User: Which surface of the target does this nanobody cover? The target is a fluoroacetyl-CoA-specific thioesterase-like domain-containing protein from Eremococcus coleocola.

Target: MKEIEKEFQVTPELSAAKMGSGQLEVLATPALIAMMENTAQDLLNGVLEAGQSSVGTQIQCNHLIASAIGSSIIVKARLIKEDQRFYSFELEAFDGENMIAKGSHQRAIINVEKFMAHL

Starting nanobody: QVQLVESGGGLVQAGGSLRLSCAASGRGFSDYLMGWFRQAPGKEREFVAAIKDPPTTKYYADSVKGRFTISRDNAKNTVYLQMNSLKPEDTAVYYCAAATSPRGYDRPEGYEYWGQGTQVTVSS

In silico complex, binder last:
């Protein structure tokens, strides 16, 4: 099993105030969730074949500590289970040495052309 | 064309540390996925770690997580592998590699350019 670590910057557009998920100029929870999902999907590049991608089927996040605009966020995703075409992840996010979030996530590998044709 | 030269290998006791360097020549170093692989005698070449930017993204094999850290210095066109808490099982020739895509980052077939390797030997 493999692990990925990915760095993100908290830009003003990612604040709760700007995204409409809250009133404060802090990293929005939905923006953090997007960083976490992006990190997990990138880990799957190792298993994708030509014509494949993945789609999220579940994500859970406990956002434990707020982060300021301008912060660097490190997201870690670890693949913990493979069951047929489904992949399960543990997710963590850090602001400096502080863990700011924990979560879980599941993705399904799909054939892009077939998937898009049946929307 | 990219040329890759590894250095920093050697003999070290278990529990020790080494830092490997991979100097790259050629254009577009910052655009490549850079990887480290290793091969022990009689075994297949195995993925260790990879890095790409932007954004800074690091991939690790489970066997090295928490012990090895990959980094890069784009000003020096150099990738590093800091290896801590070394074990005899880490004994191998370590290869630096470069690819234009993260697809297949954990397989040798995903990489287009390779260094000649540097030996790491971890004694008990």
């Amino acid at each position: 099993m493999k692990e990925i670590e990915k760095e993100f910057q908290v830009t003003p557009e990612l604040s709760a105030a700007k995204m409409g998920s809250g009133q404060l100029e802090v990293l929005a929870t939905p923006a953090l969730i997007a960083m976490m999902e992006n990190t997990a999907q990138d880990l799957l590049n190792g298993v994708l074949e030509a014509g494949q991608s993945s789609v999220g089927t579940q994500i859970q996040c406990n956002h434990l500590i707020a982060s300021a605009i301008g912060s660097s966020i490190i997201v870690k995703a670890r693949l913990i289970k493979e069951d047929q075409r489904f992949y399960s992840f543990e997710l963590e996010a850090f602001d400096g040495e502080n863990m700011i979030a924990k979560g879980s996530h599941q993705r399904a590998i799909i054939n892009v052309e077939k998937f898009m044709a049946h929307l | 064309q990219v040329q890759l030269v590894e250095s920093g290998g050697g003999l070290v006791q278990a529990g020790g540390s080494l830092r490997l360097s991979c100097a790259a020549s050629g254009r577009g170093f910052s655009d490549y996925l850079m990887g480290w692989f290793r091969q022990a005698p009689g075994k297949e070449r195995e993925f260790v770690a990879a890095i790409k930017d932007p954004p800074t993204t690091k991939y690790y094999a489970d066997s090295v997580k928490g012990r090895f850290t990959i980094s890069r210095d784009n000003a020096k066109n150099t990738v590093y592998l800091q290896m801590n808490s070394l074990k005899p099982e880490d004994t191998a020739v370590y290869y630096c590699a470069a690819a234009t895509s993260p697809r297949g980052y954990d397989r040798p077939e995903g990489y287009e350019y390779w260094g000649q390797g540097t030996q790491v030997t971890v004694s008990s």

Advisor: It covers the target's first strand, with M1 through E7, and a helix and loop from D42 onward. The nanobody's CDR2 and adjoining framework pair with the strand through backbone hydrogen bonds, while CDR3 lies against the helix end. Numbering is sequential along each chain, with no antibody scheme. Every structure here is computed, and the verdicts reflect predicted interface quality, not measured affinity.

User: What happens with T to I at position 56 in CDR2 and D to F at position 106 in CDR3?

Advisor: This mutant scores far above the start and becomes the baseline. Binder D106 formed a salt bridge with target K2. F106 gives that up but still rests against K2 and G46, reaches the nonpolar L43 and V47, and gains a backbone hydrogen bond with G46. Position 56 keeps its backbone bond to target E7. Burying the ring plausibly outweighs the salt bridge, though neither mutation is tested alone.

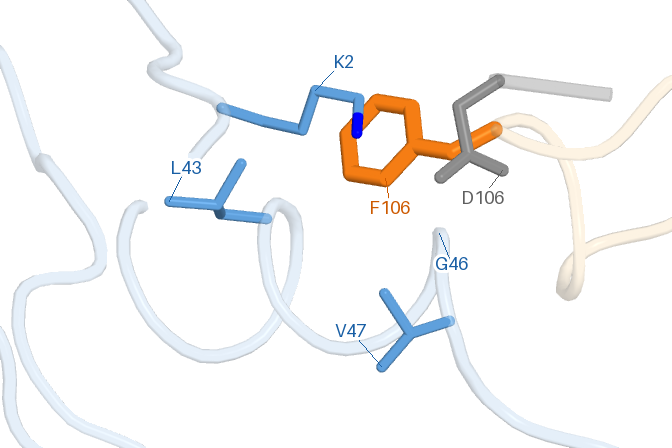
D to F at position 106 beside target K2, L43, G46 and V47, with the old side chain gray, the new one orange and target residues blue. Throughout, dashed lines are the polar contacts of just the one model drawn; the discussion ignores those that don't recur across predictions.

User: How about G to Q at position 104 and Y to Q at position 105, both in CDR3?

Advisor: Predicted affinity is far lower. Binder G104 made backbone hydrogen bonds with target N45 and L48, whereas Q104 only grazes the surface. Q105 keeps contact with target G46 but loses the tyrosine's hydrogen bonds and its contact with N45. The loop seems to sit less closely.

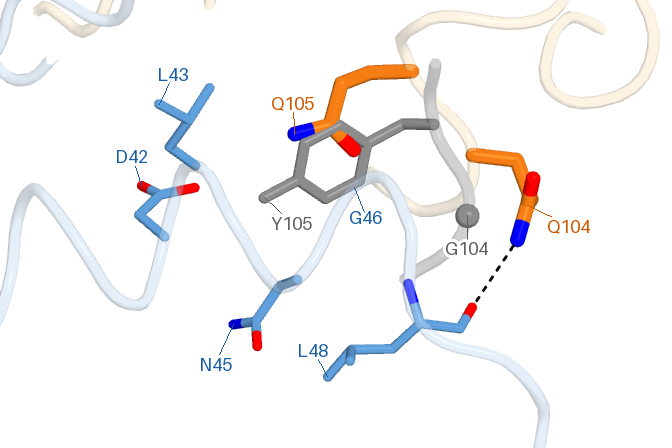
Glutamines at positions 104 and 105 near target D42, L43, N45, G46 and L48.

User: And T to V at position 57 with G to P at position 104?

Advisor: The mutant comes out far behind in the prediction, with no reliable placement on the target. Binder T57 lay against target I4 and K6. Proline lacks a backbone NH and restricts the chain, so it might disrupt the bonds G104 made, but there are no dependable contacts to confirm that.

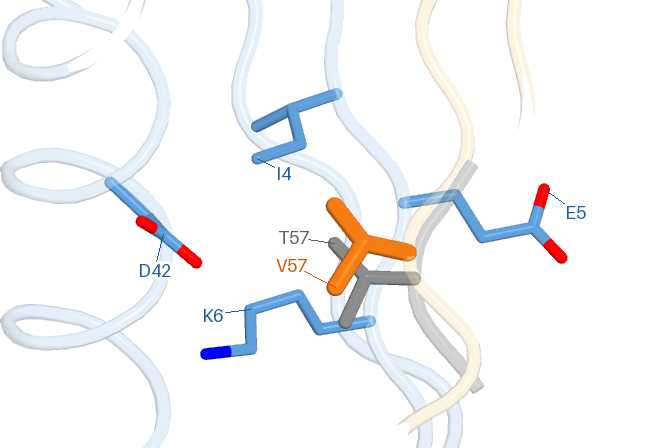
T to V at position 57 near target I4, E5, K6 and D42.

User: What about R to P at position 103 and Y to M at position 105?

Advisor: It scores far below the baseline. P103 hardly reaches target L48, where the arginine rested, and M105 retains only contact with G46. Binder G104 and F106 also lose their backbone bonds to the target, suggesting that the whole segment shifts.

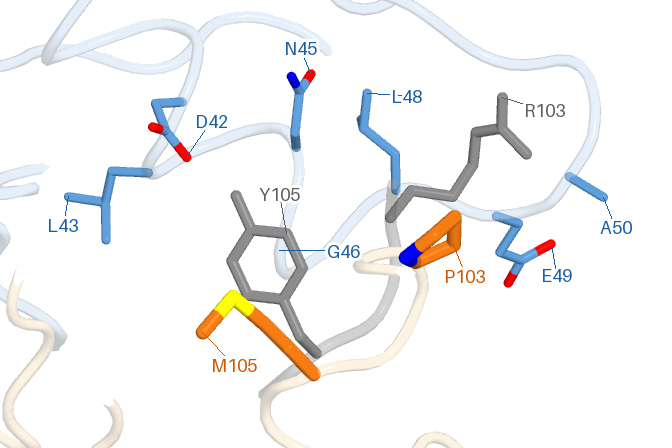
Proline at position 103 and methionine at 105 near target D42, N45, G46 and L48.

User: Suppose we make F to L at position 106 and R to L at position 107.

Advisor: That is expected to be a much weaker binder. L106 touches target K2 and G46 but misses L43 and V47, so being nonpolar may not suffice without the ring's reach. L107 loses the arginine's hydrogen bonds to the backbone of target V47 and L48, which a hydrocarbon side chain cannot supply.

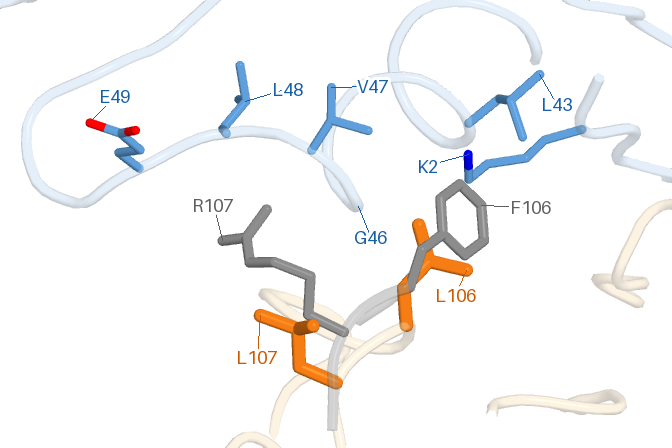
Leucines at positions 106 and 107 near target K2, L43, G46, V47 and L48.

User: What do Y to I at position 59 and F to H at position 106 do?

Advisor: The mutant falls far behind in the prediction, and its docking is uncertain. Binder Y59 lay against target I4 and hydrogen-bonded to D42, linking strand and helix. Isoleucine cannot make that bond, and histidine is more polar than F106, so either could be responsible.

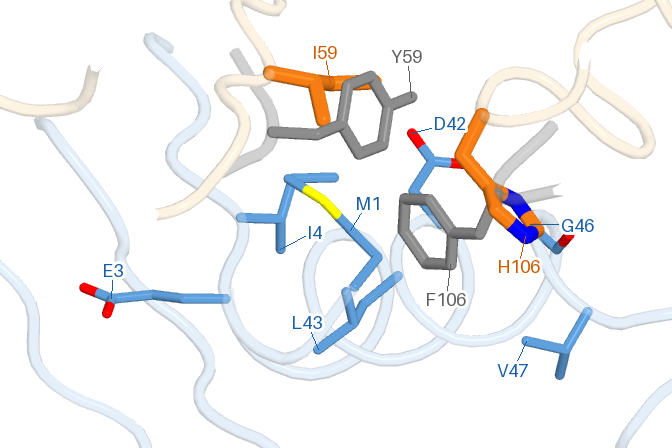
Isoleucine at position 59 and histidine at 106 near target I4, D42, L43, G46 and V47.

User: How do A to S at position 99 and Y to F at position 105 fare?

Advisor: Predicted affinity is higher, and both mutations join the baseline. F105 keeps the ring against target N45 and G46 and the backbone bond with G46, while losing the hydrogen bonds to D42. The hydroxyl therefore looks dispensable. Position 99, in CDR3, has no lasting target contact either way, and the contacts do not explain the gain.

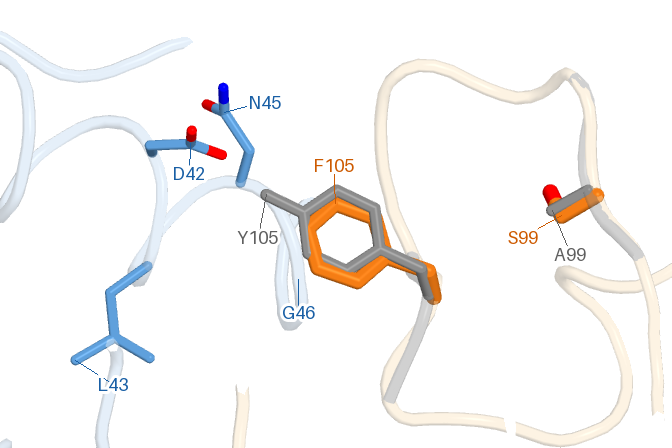
Y to F at position 105 and A to S at 99, with target D42, L43, N45 and G46.

User: What about G to D at position 104 with F to H at position 106?

Advisor: This scores far below the new baseline. D104 makes a backbone bond with target G46 in place of those with N45 and L48. H106 touches target K2 and V47 but loses L43 and G46. A smaller, more polar ring probably suits this patch less well.

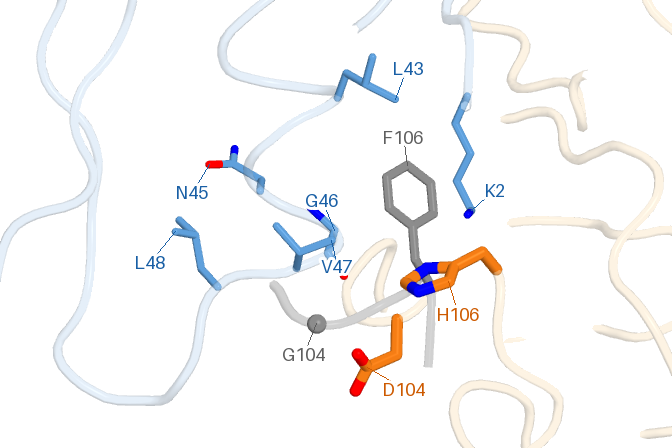
Aspartate at position 104 and histidine at 106 near target K2, L43, N45, G46, V47 and L48.

User: And Y to F at position 59 with F to Q at position 106?

Advisor: A much weaker binder is expected, and no trustworthy complex emerges. F59 lacks the hydroxyl that bonded to target D42, while Q106 puts a polar amide where the ring met L43 and V47. Their effects cannot be separated.

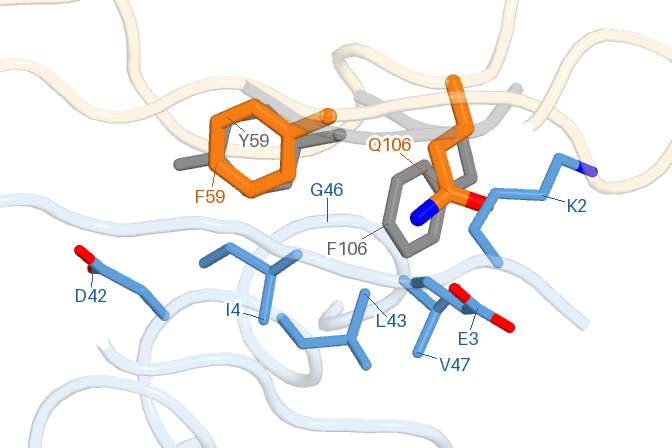
Phenylalanine at position 59 and glutamine at 106 near target I4, D42, L43, G46 and V47.

User: What follows from K to R at position 52 in CDR2 and R to I at position 103?

Advisor: The mutant comes out ahead in the prediction and becomes the baseline. Binder R103 rested on target L48, while I103 also fits against N45 and E49. R52 loses the lysine's salt bridge with target D42 and has no steady contact. The compact, branched isoleucine is the likelier contributor, though that is an inference.

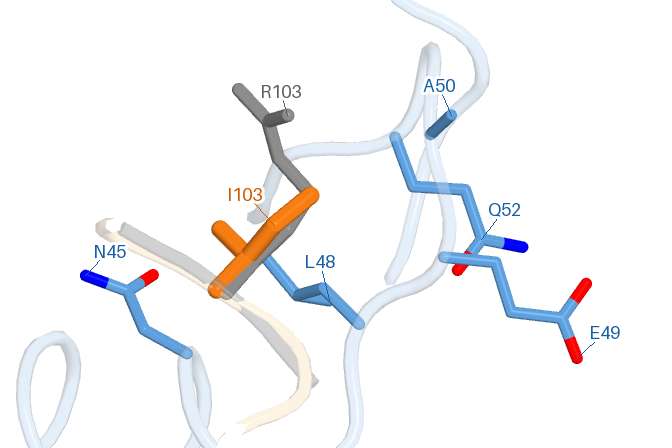
R to I at position 103 near target N45, L48, E49, A50 and Q52.

User: What if we revert I to T at position 56 and F to D at position 106?

Advisor: Predicted affinity is much lower. T56 keeps the backbone bond with target E7 but loses the isoleucine's packing there. D106 regains the salt bridge with target K2 and loses L43 and V47, while binder G104, F105 and R107 each lose hydrogen bonding to the target. Charge pairing apparently does not make up for that.

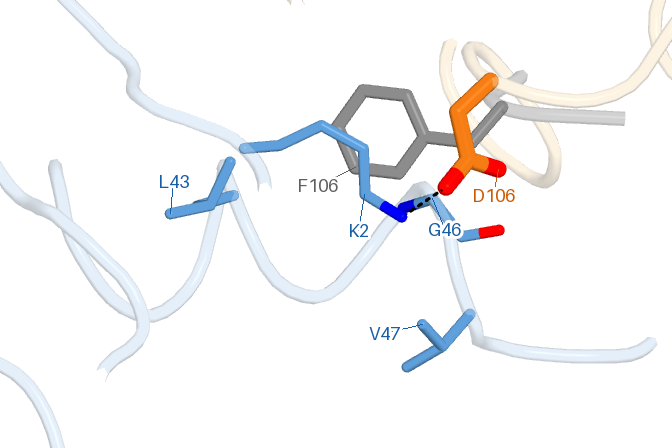
F to D at position 106 beside target K2, L43, G46 and V47.

User: How about I to R at position 56 and G to S at position 104?

Advisor: It scores about level with the baseline, which stays unchanged. R56 keeps the backbone bond with target E7, a bond that needs no particular side chain. S104 preserves the backbone bonds with target N45 and L48 and adds a side-chain bond to the L48 backbone. There seems to be room for a small residue here.

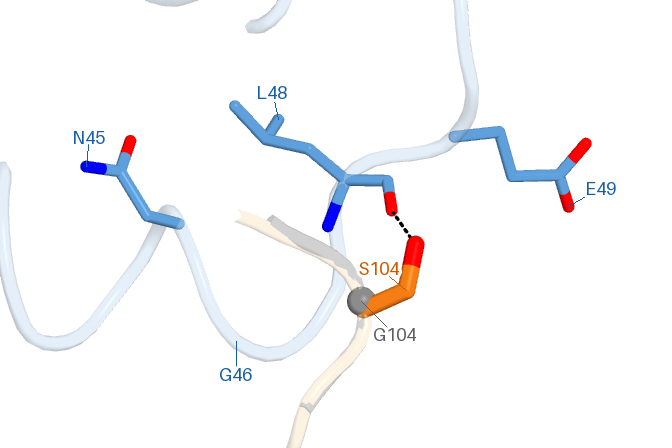
G to S at position 104 near target N45, G46, L48 and E49.

User: And F to Y at position 105 with F to D at position 106?

Advisor: The prediction puts this far behind. Y105 spreads toward target K2 and L43, and D106 pairs with K2 but leaves L43 and V47. Binder G104 loses its bond with target L48. Since I56 is retained this time, the result strengthens the case for F106.

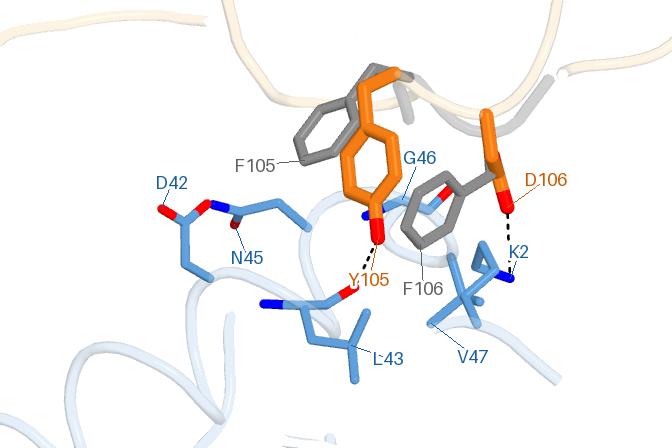
Tyrosine at position 105 and aspartate at 106 near target K2, L43, N45, G46 and V47.

User: What happens with P to G at position 102 and F to L at position 106?

Advisor: This mutant scores far below the baseline. Position 102 only brushes target N45 with either residue, although glycine may loosen the loop. L106 keeps the backbone bond with target G46 but again falls short of L43 and V47, even with binder R107 present.

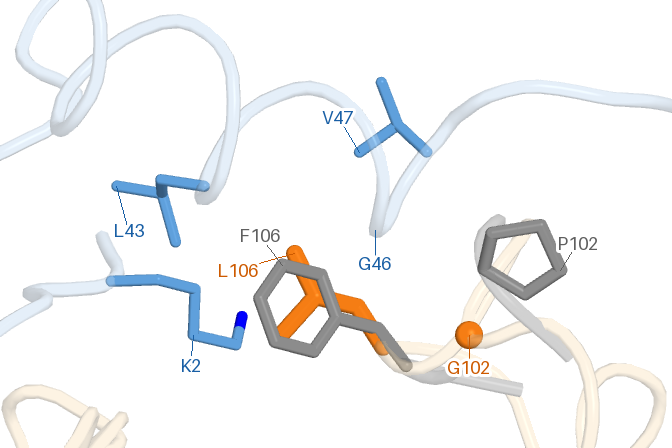
Glycine at position 102 and leucine at 106, with target K2, L43, G46 and V47.

User: What about P to I at position 55 and Y to Q at position 59, both in CDR2?

Advisor: It is expected to be a far weaker binder. I55 touches target K6 as proline did. Q59 keeps target I4 but loses D42 and L43, and binder Y60 and D62 lose their backbone bonds with target E3 and M1. The tyrosine may help hold the strand pairing in place.

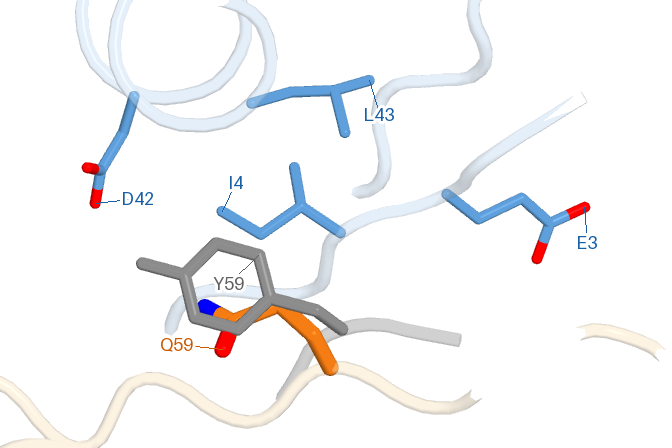
Y to Q at position 59 near target E3, I4, D42 and L43.

User: And I to F at position 103 with R to G at position 107?

Advisor: Predicted affinity is far lower, and the mutant has no convincing docked position. A ring may be too bulky where I103 met target N45, L48 and E49. Glycine also removes the side chain that bonded to the target backbone at V47 and L48.

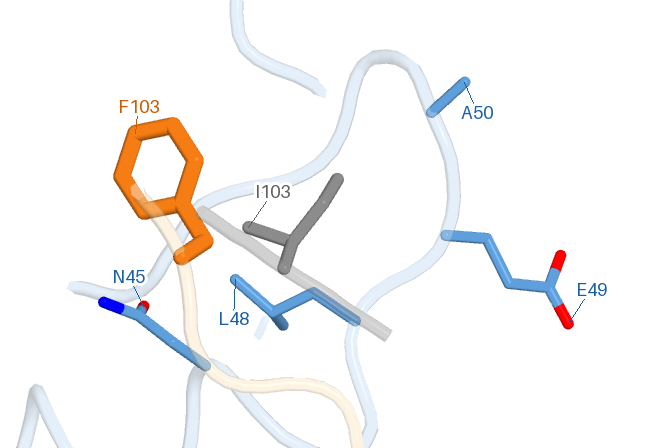
I to F at position 103 near target N45, L48, E49 and A50, with the mutant laid onto the baseline's pose.

User: How do G to I at position 104 and F to Y at position 105 fare?

Advisor: They come out far behind in the prediction, with the binding arrangement unresolved. Tyrosine at 105 was compatible with earlier baselines, so suspicion falls on the branched I104, which could crowd the backbone's approach to target N45 and L48.

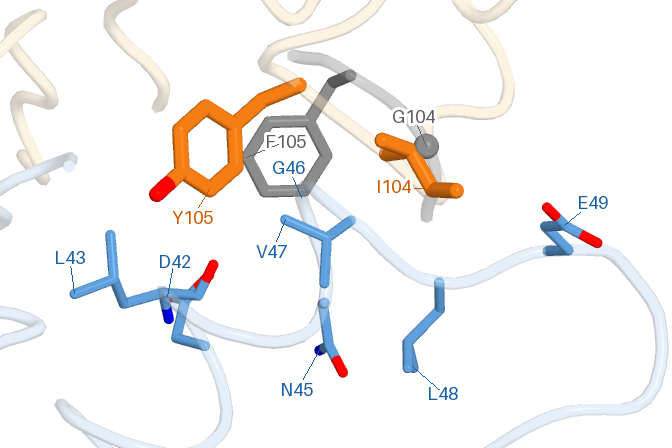
Isoleucine at position 104 and tyrosine at 105 near target N45, G46 and L48, with the mutant laid onto the baseline's pose.

User: Which design is best overall?

Advisor: The baseline carrying R52, I56, S99, I103, F105 and F106. It scores far above the start, and its interface is predicted with confidence.

Its sequence: QVQLVESGGGLVQAGGSLRLSCAASGRGFSDYLMGWFRQAPGKEREFVAAIRDPPITKYYADSVKGRFTISRDNAKNTVYLQMNSLKPEDTAVYYCAASTSPIGFFRPEGYEYWGQGTQVTVSS

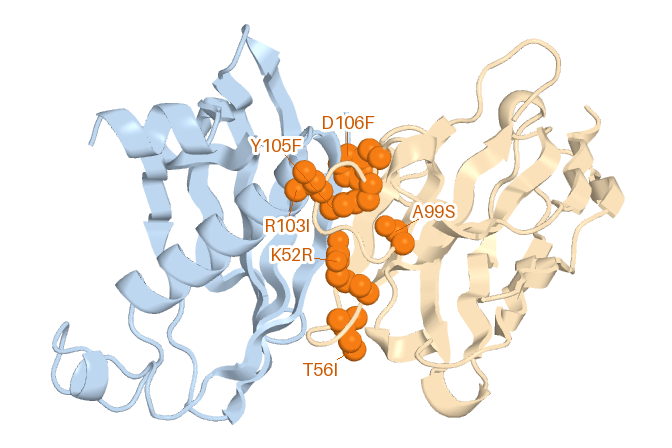
The final complex, with the target pale blue, the binder pale orange and side chains that differ from the start as orange spheres.

User: So what does this target want from a binder?

Advisor: The predictions favor backbone pairing with target M1, E3, E5 and E7 through binder positions 62, 60, 58 and 56, with some freedom in the side chain at 56. They favor tyrosine at 59, bridging target I4, D42 and L43.

At the helix end, they favor isoleucine at binder position 103, glycine or serine at 104, an aromatic ring at 105 and arginine at 107 to bond with the target backbone. The most consistent preference is phenylalanine at 106, against target K2, L43, G46 and V47.

They disfavor residues larger than serine at 104, smaller or polar replacements at 106, and losing Y59 or R107. Restoring the salt bridge to target K2 at the ring's expense also fares poorly. Because every mutant pairs two mutations, these single-position preferences remain inferences.